# Mutating an antibody Fv against a bacterial DUF86 domain-containing protein

Target sequence: MSKNYTKQDSIILNLQRACEACIDLAMHIVAEQKFGLPQHSRDAFSLLEEHGVISSAVSKKMKAMVGFRNIAVHDYQQLNLGILQAIVEHHLDDFKQFTKAILDYAKKNS

Starting Fv, with heavy chain (HC) and light chain (LC) each numbered sequentially: VH: QVQLQESGPGLVKPSETLSLTCSISGVSIDNELWSWIRQSPGKGLEWIGYIYYSGFAKYNPSLKSRLTISVDTSKNQFSLKITSVTAADTAVYYCASIHLHRGTGLEYWGQGTPVTVSS VL: EIVLTQSPATLSVSPGGRASLSCRASQSISKYLSWYQQKPGQAPRLVIYGASNRATDISPRFSGSRSGTDFNLTISRMQSGDFAVYFCQQSYGGRITFGQGTKLEIK

The two are predicted to dock like this:
Amino acid sequence: MSKNYTKQDSIILNLQRACEACIDLAMHIVAEQKFGLPQHSRDAFSLLEEHGVISSAVSKKMKAMVGFRNIAVHDYQQLNLGILQAIVEHHLDDFKQFTKAILDYAKKNS
Amino acid sequence: QVQLQESGPGLVKPSETLSLTCSISGVSIDNELWSWIRQSPGKGLEWIGYIYYSGFAKYNPSLKSRLTISVDTSKNQFSLKITSVTAADTAVYYCASIHLHRGTGLEYWGQGTPVTVSS
Amino acid sequence: EIVLTQSPATLSVSPGGRASLSCRASQSISKYLSWYQQKPGQAPRLVIYGASNRATDISPRFSGSRSGTDFNLTISRMQSGDFAVYFCQQSYGGRITFGQGTKLEIK
């Protein structure tokens, strides 16, 4: 249950930080391994998937959460706070799964 | 223009699984939440559940144990399965879009498909 | 569970008249209330979202309002196409429930 706009702002900020961290990791690996030149942040996840760094399931979830972050950042005052919280909470472990996949890949290819 | 269309069998036997597909055209499935709603004689509208293309789904608690909603982004479709159906599941089934940034109004609806659960 | 109670069940209004339909929520739902119009044999059509915002291509004759947990849909200068069943719907907390409907019929 939402208490005020400050809680909504905090949820969005944490979503934004998580997405930015995952994008930065993806772009780093794509650049280091020379997988290609992504035109958009979501392309980085597709390139990682194509090269076996992350599964199709992880790639879809990450692209979806970046898309959701973009909606939330631009129109957050019009969002349903309960749905915002539910989507973010449902996908918290997906950010962890992505990070683990990247760390595992980096250990194998260092 | 955005169009949603339900498809699936109109008759299902008790205890079997009801399966429906909603085909979406005019917009990519990755833009909205996608919902199933049903309407039975005398009971009005009942929300079944919705899905975001990320795989996040939320279900009506009264039906949750029997429900699966899934998305196929390559076909621009989402689907509904209800297991162990009874006569209480007889209804017209609608798929609809939920605007994430318009207070979750259900803006685009399919035309509806009747499903009867009968021996 | 959040219950939406619509009243009256049936409302008779003369063409050109004014209709006021009520929807009461069993608890606070903020502004997360929508209204739908449904004619026989058709899918519902979104009329109002966020308690008071008109959906695309909806006449200014339709207006929504909120007072606490009480929500109203007002239709002024009733036209033939406005006689239908109207449902309210809430989405607070991410779960969706509908009211049972108000039938708006010609007097």
């Amino acid at each position: 249950m939402s208490k005020n706009y400050t809680k909504q702002d905090s949820i969005i900020l944490n979503l934004q930080r998580a997405c930015e961290a995952c994008i930065d990791l993806a772009m780093h690996i794509v650049a280091e391994q020379k997988f290609g030149l992504p035109q958009h942040s979501r392309d980085a996840f597709s390139l990682l998937e194509e090269h076996g760094v992350i599964s199709s399931a992880v790639s879809k979830k990450m692209k979806a959460m970046v898309g959701f972050r973009n909606i939330a950042v631009h129109d957050y005052q019009q969002l349903n706070l309960g749905i915002l919280q539910a989507i973010v909470e449902h996908h918290l472990d997906d950010f962890k799964q992505f990070t683990k996949a990247i760390l595992d890949y980096a250990k194998k290819n260092s | 223009q955005v169009q949603l269309q339900e498809s699936g069998p109109g008759l299902v036997k008790p205890s079997e699984t009801l399966s429906l597909t909603c085909s979406i055209s005019g917009v990519s499935i990755d833009n909205e939440l996608w919902s199933w709603i049903r309407q039975s004689p005398g009971k009005g509208l009942e929300w079944i559940g919705y899905i975001y293309y990320s795989g996040f789904a939320k279900y009506n608690p009264s039906l949750k144990s029997r429900l699966t909603i899934s998305v196929d982004t390559s076909k621009n479709q989402f689907s509904l399965k209800i297991t162990s159906v009874t006569a209480a599941d007889t209804a017209v089934y609608y798929c609809a879009s939920i605007h994430l940034h318009r207070g979750t109004g259900l803006e685009y609806w399919g035309q509806g498909t009747p499903v009867t659960v009968s021996s | 569970e959040i219950v939406l109670t619509q009243s009256p069940a049936t409302l008779s209004v003369s063409p050109g008249g004014r209709a006021s339909l009520s929807c009461r929520a069993s608890q606070s739902i903020s502004k997360y209330l929508s209204w739908y119009q449904q004619k026989p044999g058709q899918a519902p059509r979104l009329v109002i979202y966020g308690a008071s915002n008109r959906a695309t291509d909806i006449s200014p004759r339709f207006s929504g309002s909120r007072s606490g947990t009480d929500f109203n849909l007002t239709i002024s200068r009733m036209q033939s196409g406005d006689f239908a069943v109207y449902f309210c719907q809430q989405s607070y907390g991410g779960r969706i429930t509908f009211g049972q409907g108000t039938k708006l019929e010609i007097k």

All structures and outcomes here are computed predictions, untested by experiment.

## 1. HC F56L

Is HC F56L expected to increase affinity for the target?

Prediction: No, a large decrease is expected. In the starting design, this CDR-H2 phenylalanine rests against target A86, I87 and H90. With leucine, no reliable binding pose emerges. In this setting, the smaller side chain may cover the helical patch less well than a flat ring.

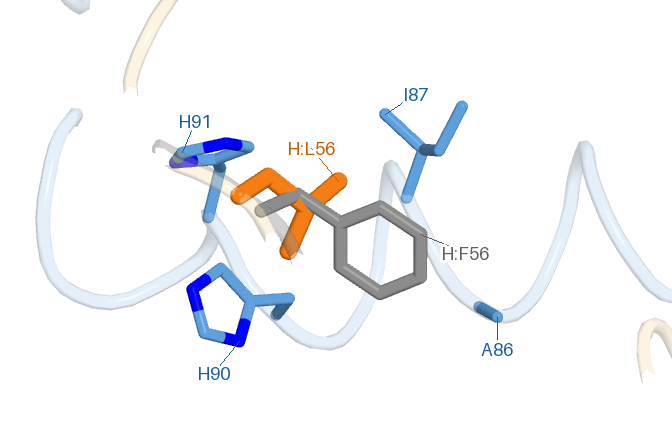
HC F56L overlaid on the earlier pose near target A86, I87, H90 and H91, with the old side chain gray, the new one orange and target residues blue. In every panel, a dashed line is a polar contact in that particular model; the text goes by what most predictions agree on, which may be fewer bonds.

## 2. HC S54L

What would you expect from applying HC S54L to the current lead?

Prediction: Expect much weaker binding. This CDR-H2 serine sits against target H91 and hydrogen-bonds to it, whereas the mutant's placement is uncertain. Leucine's side chain cannot make that bond, and its greasy bulk may suit this polar spot poorly.

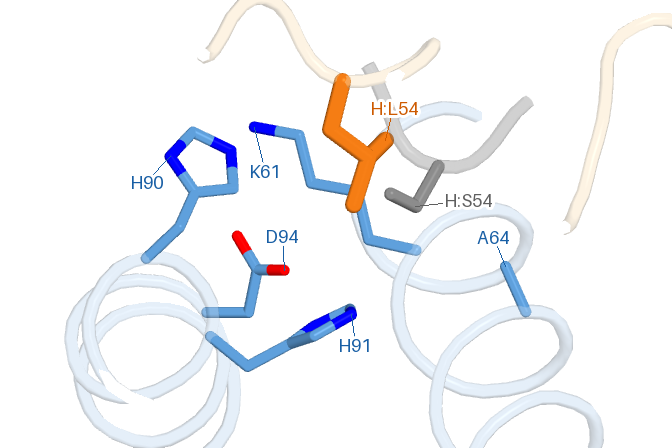
HC S54L with target K61, A64, H90, H91 and D94.

## 3. HC H101K

Is HC H101K bad news for predicted binding?

Prediction: No, it is good news, and the mutant becomes the current lead. The CDR-H3 histidine lies against target D75. Lysine keeps that contact and reaches target I71, while HC Y52 gains target I87. A long, positive side chain plausibly suits a nonpolar surface beside an acid, although no salt bridge appears.

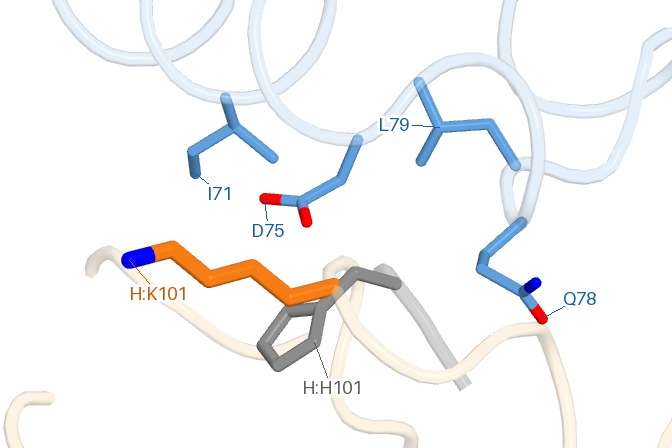
HC H101K with target I71, D75, Q78 and L79.

## 4. HC Y52F/E107D with LC S30D/K31N

Is HC Y52F/E107D with LC S30D/K31N predicted to improve binding, or to be a liability?

Prediction: It is a predicted liability, so the current lead stays. HC F52 retains the tyrosine's contacts with target F68 and I87, and HC N31 gains target I71. HC 107 and LC 30 make no lasting contact before or after. In CDR-L1, LC K31N gives up a hydrogen bond to the backbone of target Q77. That loss could matter, but no mutation is tested alone.

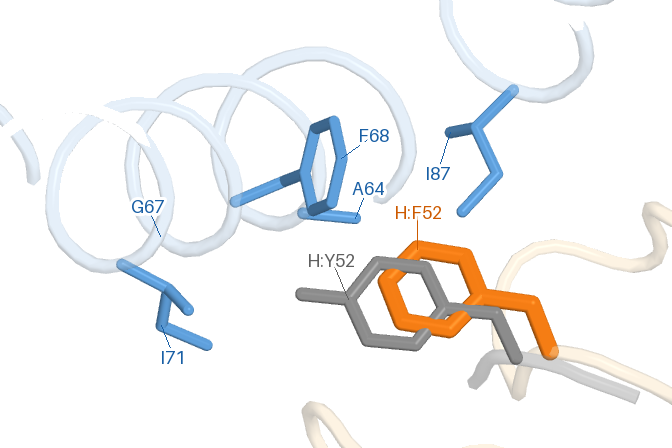
HC Y52F with target A64, G67, F68, I71 and I87.

## 5. HC D30E/F56L/G103L with LC G93L

Does HC D30E/F56L/G103L with LC G93L gain or lose predicted affinity relative to the current lead?

Prediction: It loses a great deal of modelled affinity and has no dependable pose. In the current lead, HC D30 grazes target I71, HC G103 makes a backbone-to-backbone hydrogen bond with target Q78, and LC G93 brushes target N80 and G82. Replacing these CDR3 glycines could crowd or stiffen the loops, but HC F56L, already costly alone, may be explanation enough.

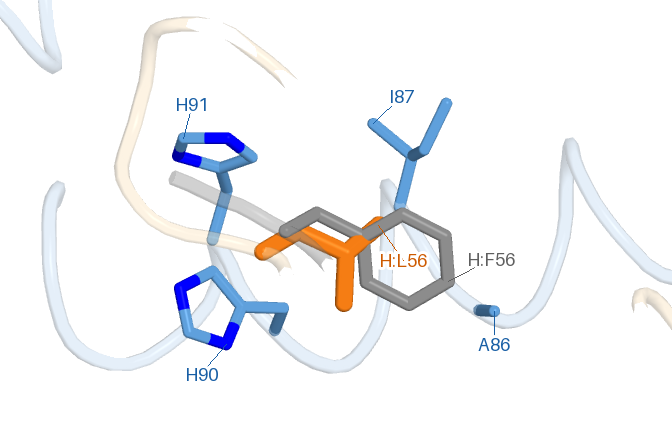
HC F56L with target A86, I87, H90 and H91.

## 6. HC R102H

Is HC R102H expected to raise affinity?

Prediction: No, little change is expected, and the current lead stays. Arginine and histidine both merely skim target Q78, suggesting that this CDR-H3 side chain contributes little.

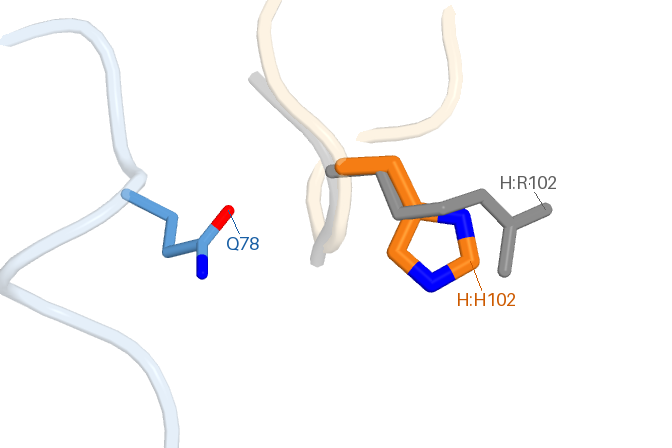
HC R102H with target Q78.

## 7. HC L100S

What would you expect if the current lead carried HC L100S?

Prediction: Expect far weaker binding. This CDR-H3 leucine nestles against target F68 and I71, and the serine mutant cannot be placed with confidence. A small, polar side chain probably leaves that hydrophobic patch uncovered.

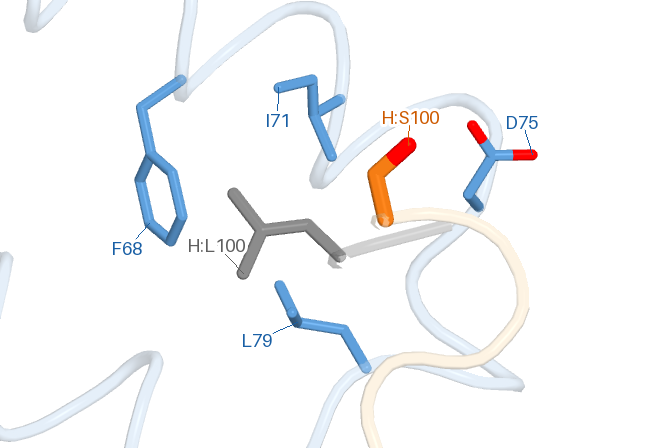
HC L100S with target F68, I71, D75 and L79.

## 8. LC S91R

Would LC S91R be bad news for modelled binding?

Prediction: Yes, very bad news. This CDR-L3 serine hydrogen-bonds to target N80 through both backbone and side chain. With arginine, no convincing pose is found, perhaps because it is too large for such a close polar fit.

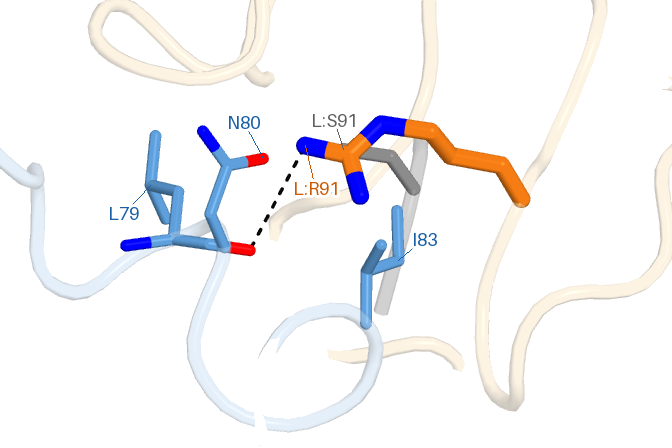
LC S91R with target L79, N80 and I83.

## 9. HC I98Y

Does HC I98Y improve predicted binding, or is it a liability?

Prediction: It improves modelled binding and becomes the current lead. The CDR-H3 isoleucine has no consistent target contact, but tyrosine reaches target I83. Its longer, aromatic side chain probably fills a gap beside this hydrophobic residue.

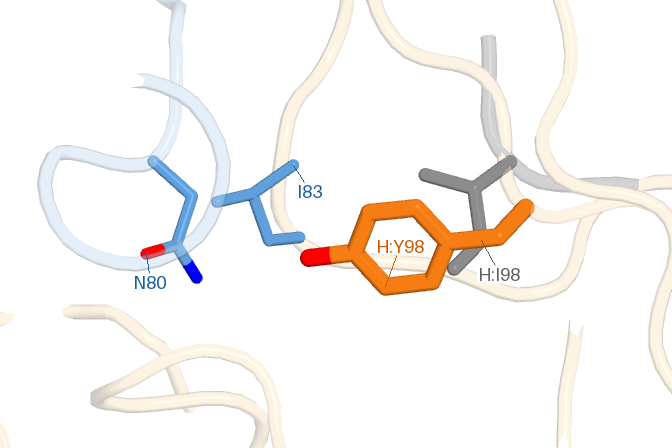
HC I98Y with target N80 and I83.

## 10. HC N31T/S54D/G103R with LC G94S

Does HC N31T/S54D/G103R with LC G94S gain or lose computed affinity?

Prediction: Computed affinity falls sharply, and the pose is unresolved. In the current lead, HC N31 lightly contacts target I71, HC G103 skims target Q78 and N80, and LC G94 skims target N80, G82 and I83. HC S54 hydrogen-bonds to target H91. Disturbing that bond or the glycine-containing loops could be responsible, but the effects cannot be separated.

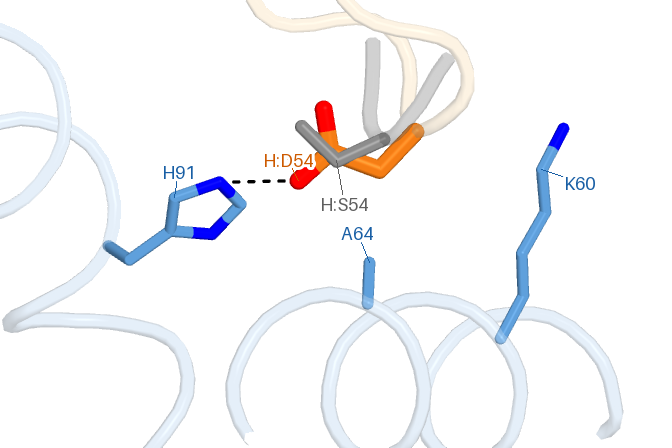
HC S54D with target K60, A64 and H91.

## 11. HC F56L

With HC K101 and Y98 in place, is HC F56L expected to increase affinity?

Prediction: No, a large decrease is again expected. The phenylalanine still lies on target A86, I87 and H90, and leucine again yields no trustworthy pose. The CDR-H3 gains apparently do not compensate for losing the ring.

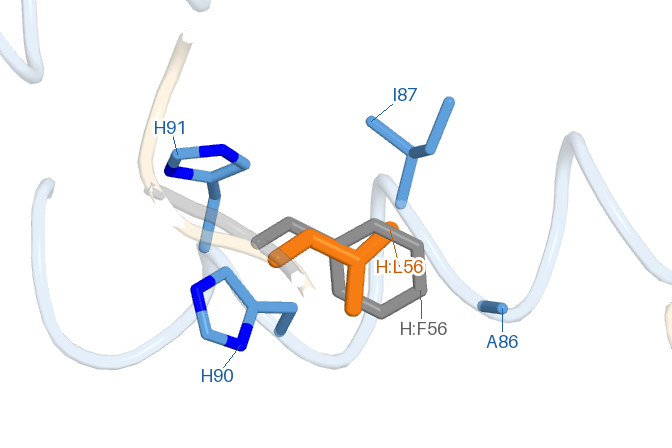
HC F56L with target A86, I87, H90 and H91.

## 12. HC A57D

What would you expect from adding HC A57D?

Prediction: Expect stronger binding, probably, and this mutant becomes the current lead. The CDR-H2 alanine makes no persistent contact, while aspartate just reaches target H90. An acid may suit a neighbouring histidine, but so faint a contact does not fully explain the gain.

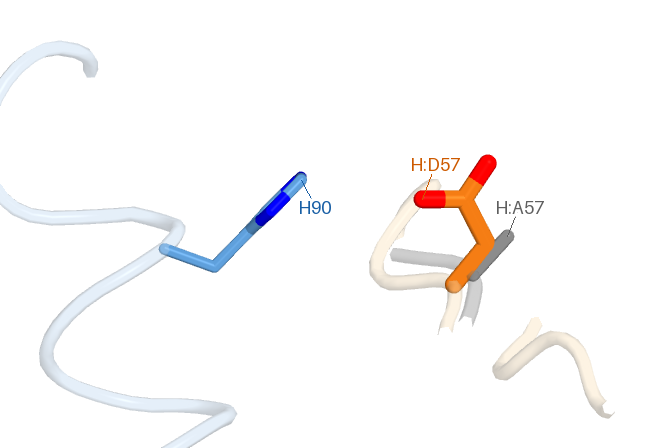
HC A57D with target H90.

## 13. HC F56L

Now that HC D57 is present, is HC F56L bad news for predicted binding?

Prediction: Yes, very bad news, and the current lead stays. This time the binder adopts a shifted pose. Leucine keeps target I87 but trades target A86 and H90 for A64, M65 and H91. HC Y50 gains target I87, and the HC D57 backbone hydrogen-bonds to target H91.

Meanwhile, HC S54 loses target H91, hydrogen bond included, and moves onto target A64, which HC Y53 leaves. Leucine finds a hydrophobic site, but its neighbours may be poorly matched to the new arrangement.

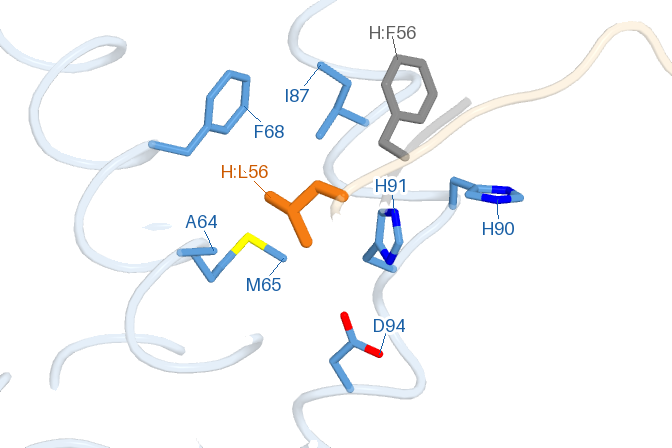
HC F56L with target A64, M65, F68, I87, H90, H91 and D94.

## 14. HC S54E/F56L/K58L with LC Y92S

Does HC S54E/F56L/K58L with LC Y92S improve predicted binding, or is it a liability?

Prediction: It improves modelled binding, and all four mutations enter the current lead. HC L56 settles among target A64, M65, F68, I87 and H91. HC 58, which as lysine only grazed target A86, now lays leucine against target H90, a contact previously made by HC F56. HC E54 leaves target H91 for K60, a plausible charge match, though no salt bridge to it appears.

LC 92 stays peripheral, brushing target N80 and now G82. Elsewhere, HC D30 forms a salt bridge with target R42, HC Y50 gains target I87, and HC Y52 gains target A64. Since HC F56L alone is costly, its companions probably accommodate the rearranged loop, though none can be credited individually.

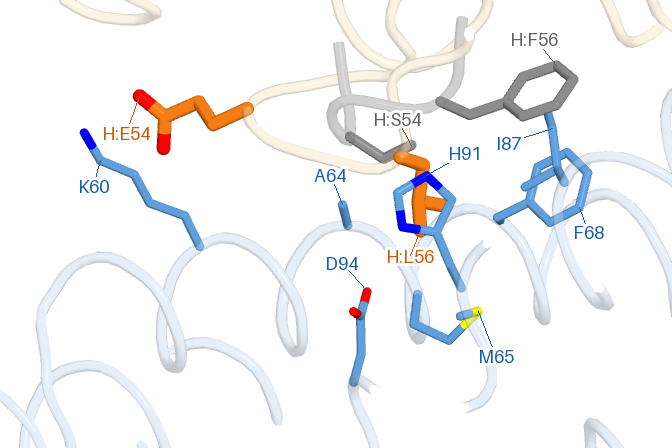
HC S54E/F56L with target K60, A64, M65, F68, I87, H91 and D94.

## 15. HC Y52H

Does HC Y52H gain or lose predicted affinity against the current lead?

Prediction: It loses much of its predicted affinity and is not kept. This CDR-H2 tyrosine spans target A64, G67, F68 and I71, whereas histidine retains only the last two. HC D30 loses its salt bridge to target R42, and HC Y53 leaves target R42 and K63.

HC E54 picks up a salt bridge to target R42 and contact with target A64, and HC Y98 hydrogen-bonds to target N80. These gains apparently cannot offset a smaller, more polar ring on a nonpolar surface.

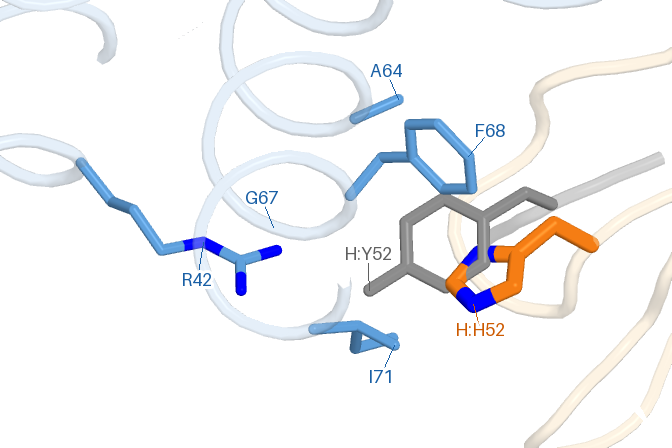
HC Y52H with target R42, A64, G67, F68 and I71.

## The final design

Mutant 14 is the overall best, carrying HC S54E/F56L/A57D/K58L/I98Y/H101K and LC Y92S. Its interface is modelled with confidence, and it is predicted to bind far better than the starting design.

Final sequence: VH: QVQLQESGPGLVKPSETLSLTCSISGVSIDNELWSWIRQSPGKGLEWIGYIYYEGLDLYNPSLKSRLTISVDTSKNQFSLKITSVTAADTAVYYCASYHLKRGTGLEYWGQGTPVTVSS VL: EIVLTQSPATLSVSPGGRASLSCRASQSISKYLSWYQQKPGQAPRLVIYGASNRATDISPRFSGSRSGTDFNLTISRMQSGDFAVYFCQQSSGGRITFGQGTKLEIK

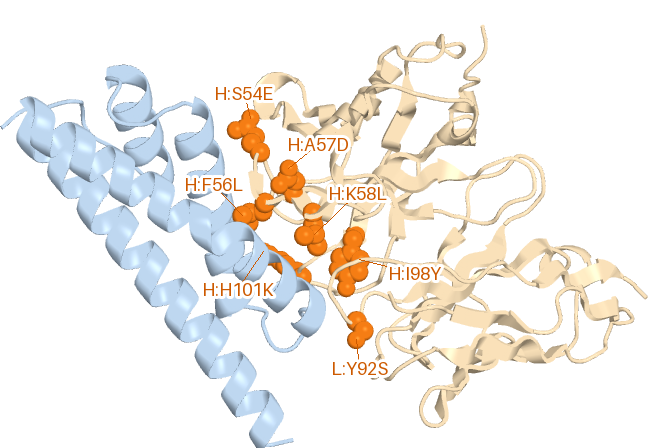
The final complex, with the target pale blue, the binder pale orange and side chains that differ from the start as orange spheres.

## What this target wants

The predictions favor hydrophobic coverage of the target's helices. HC Y52 and L100 cover target F68 and I71, HC L33 and Y98 cover target I83, and HC Y50 and L56 cover target I87. HC 56 depends on context: leucine is favored only in the combination containing HC E54/L58 and LC S92, and phenylalanine in the other backgrounds tried.

Around this core, the predictions favor polar partners. LC S91 hydrogen-bonds to target N80, LC Y32 to the target L81 backbone, and HC D57 to target H91. HC D30 pairs with target R42, while HC E54 and K101 lie against target K60 and D75, respectively.

They disfavor smaller, more polar side chains at HC 52 and 100, a bulky arginine at LC 91, and leucine introduced alone at HC 54 or 56.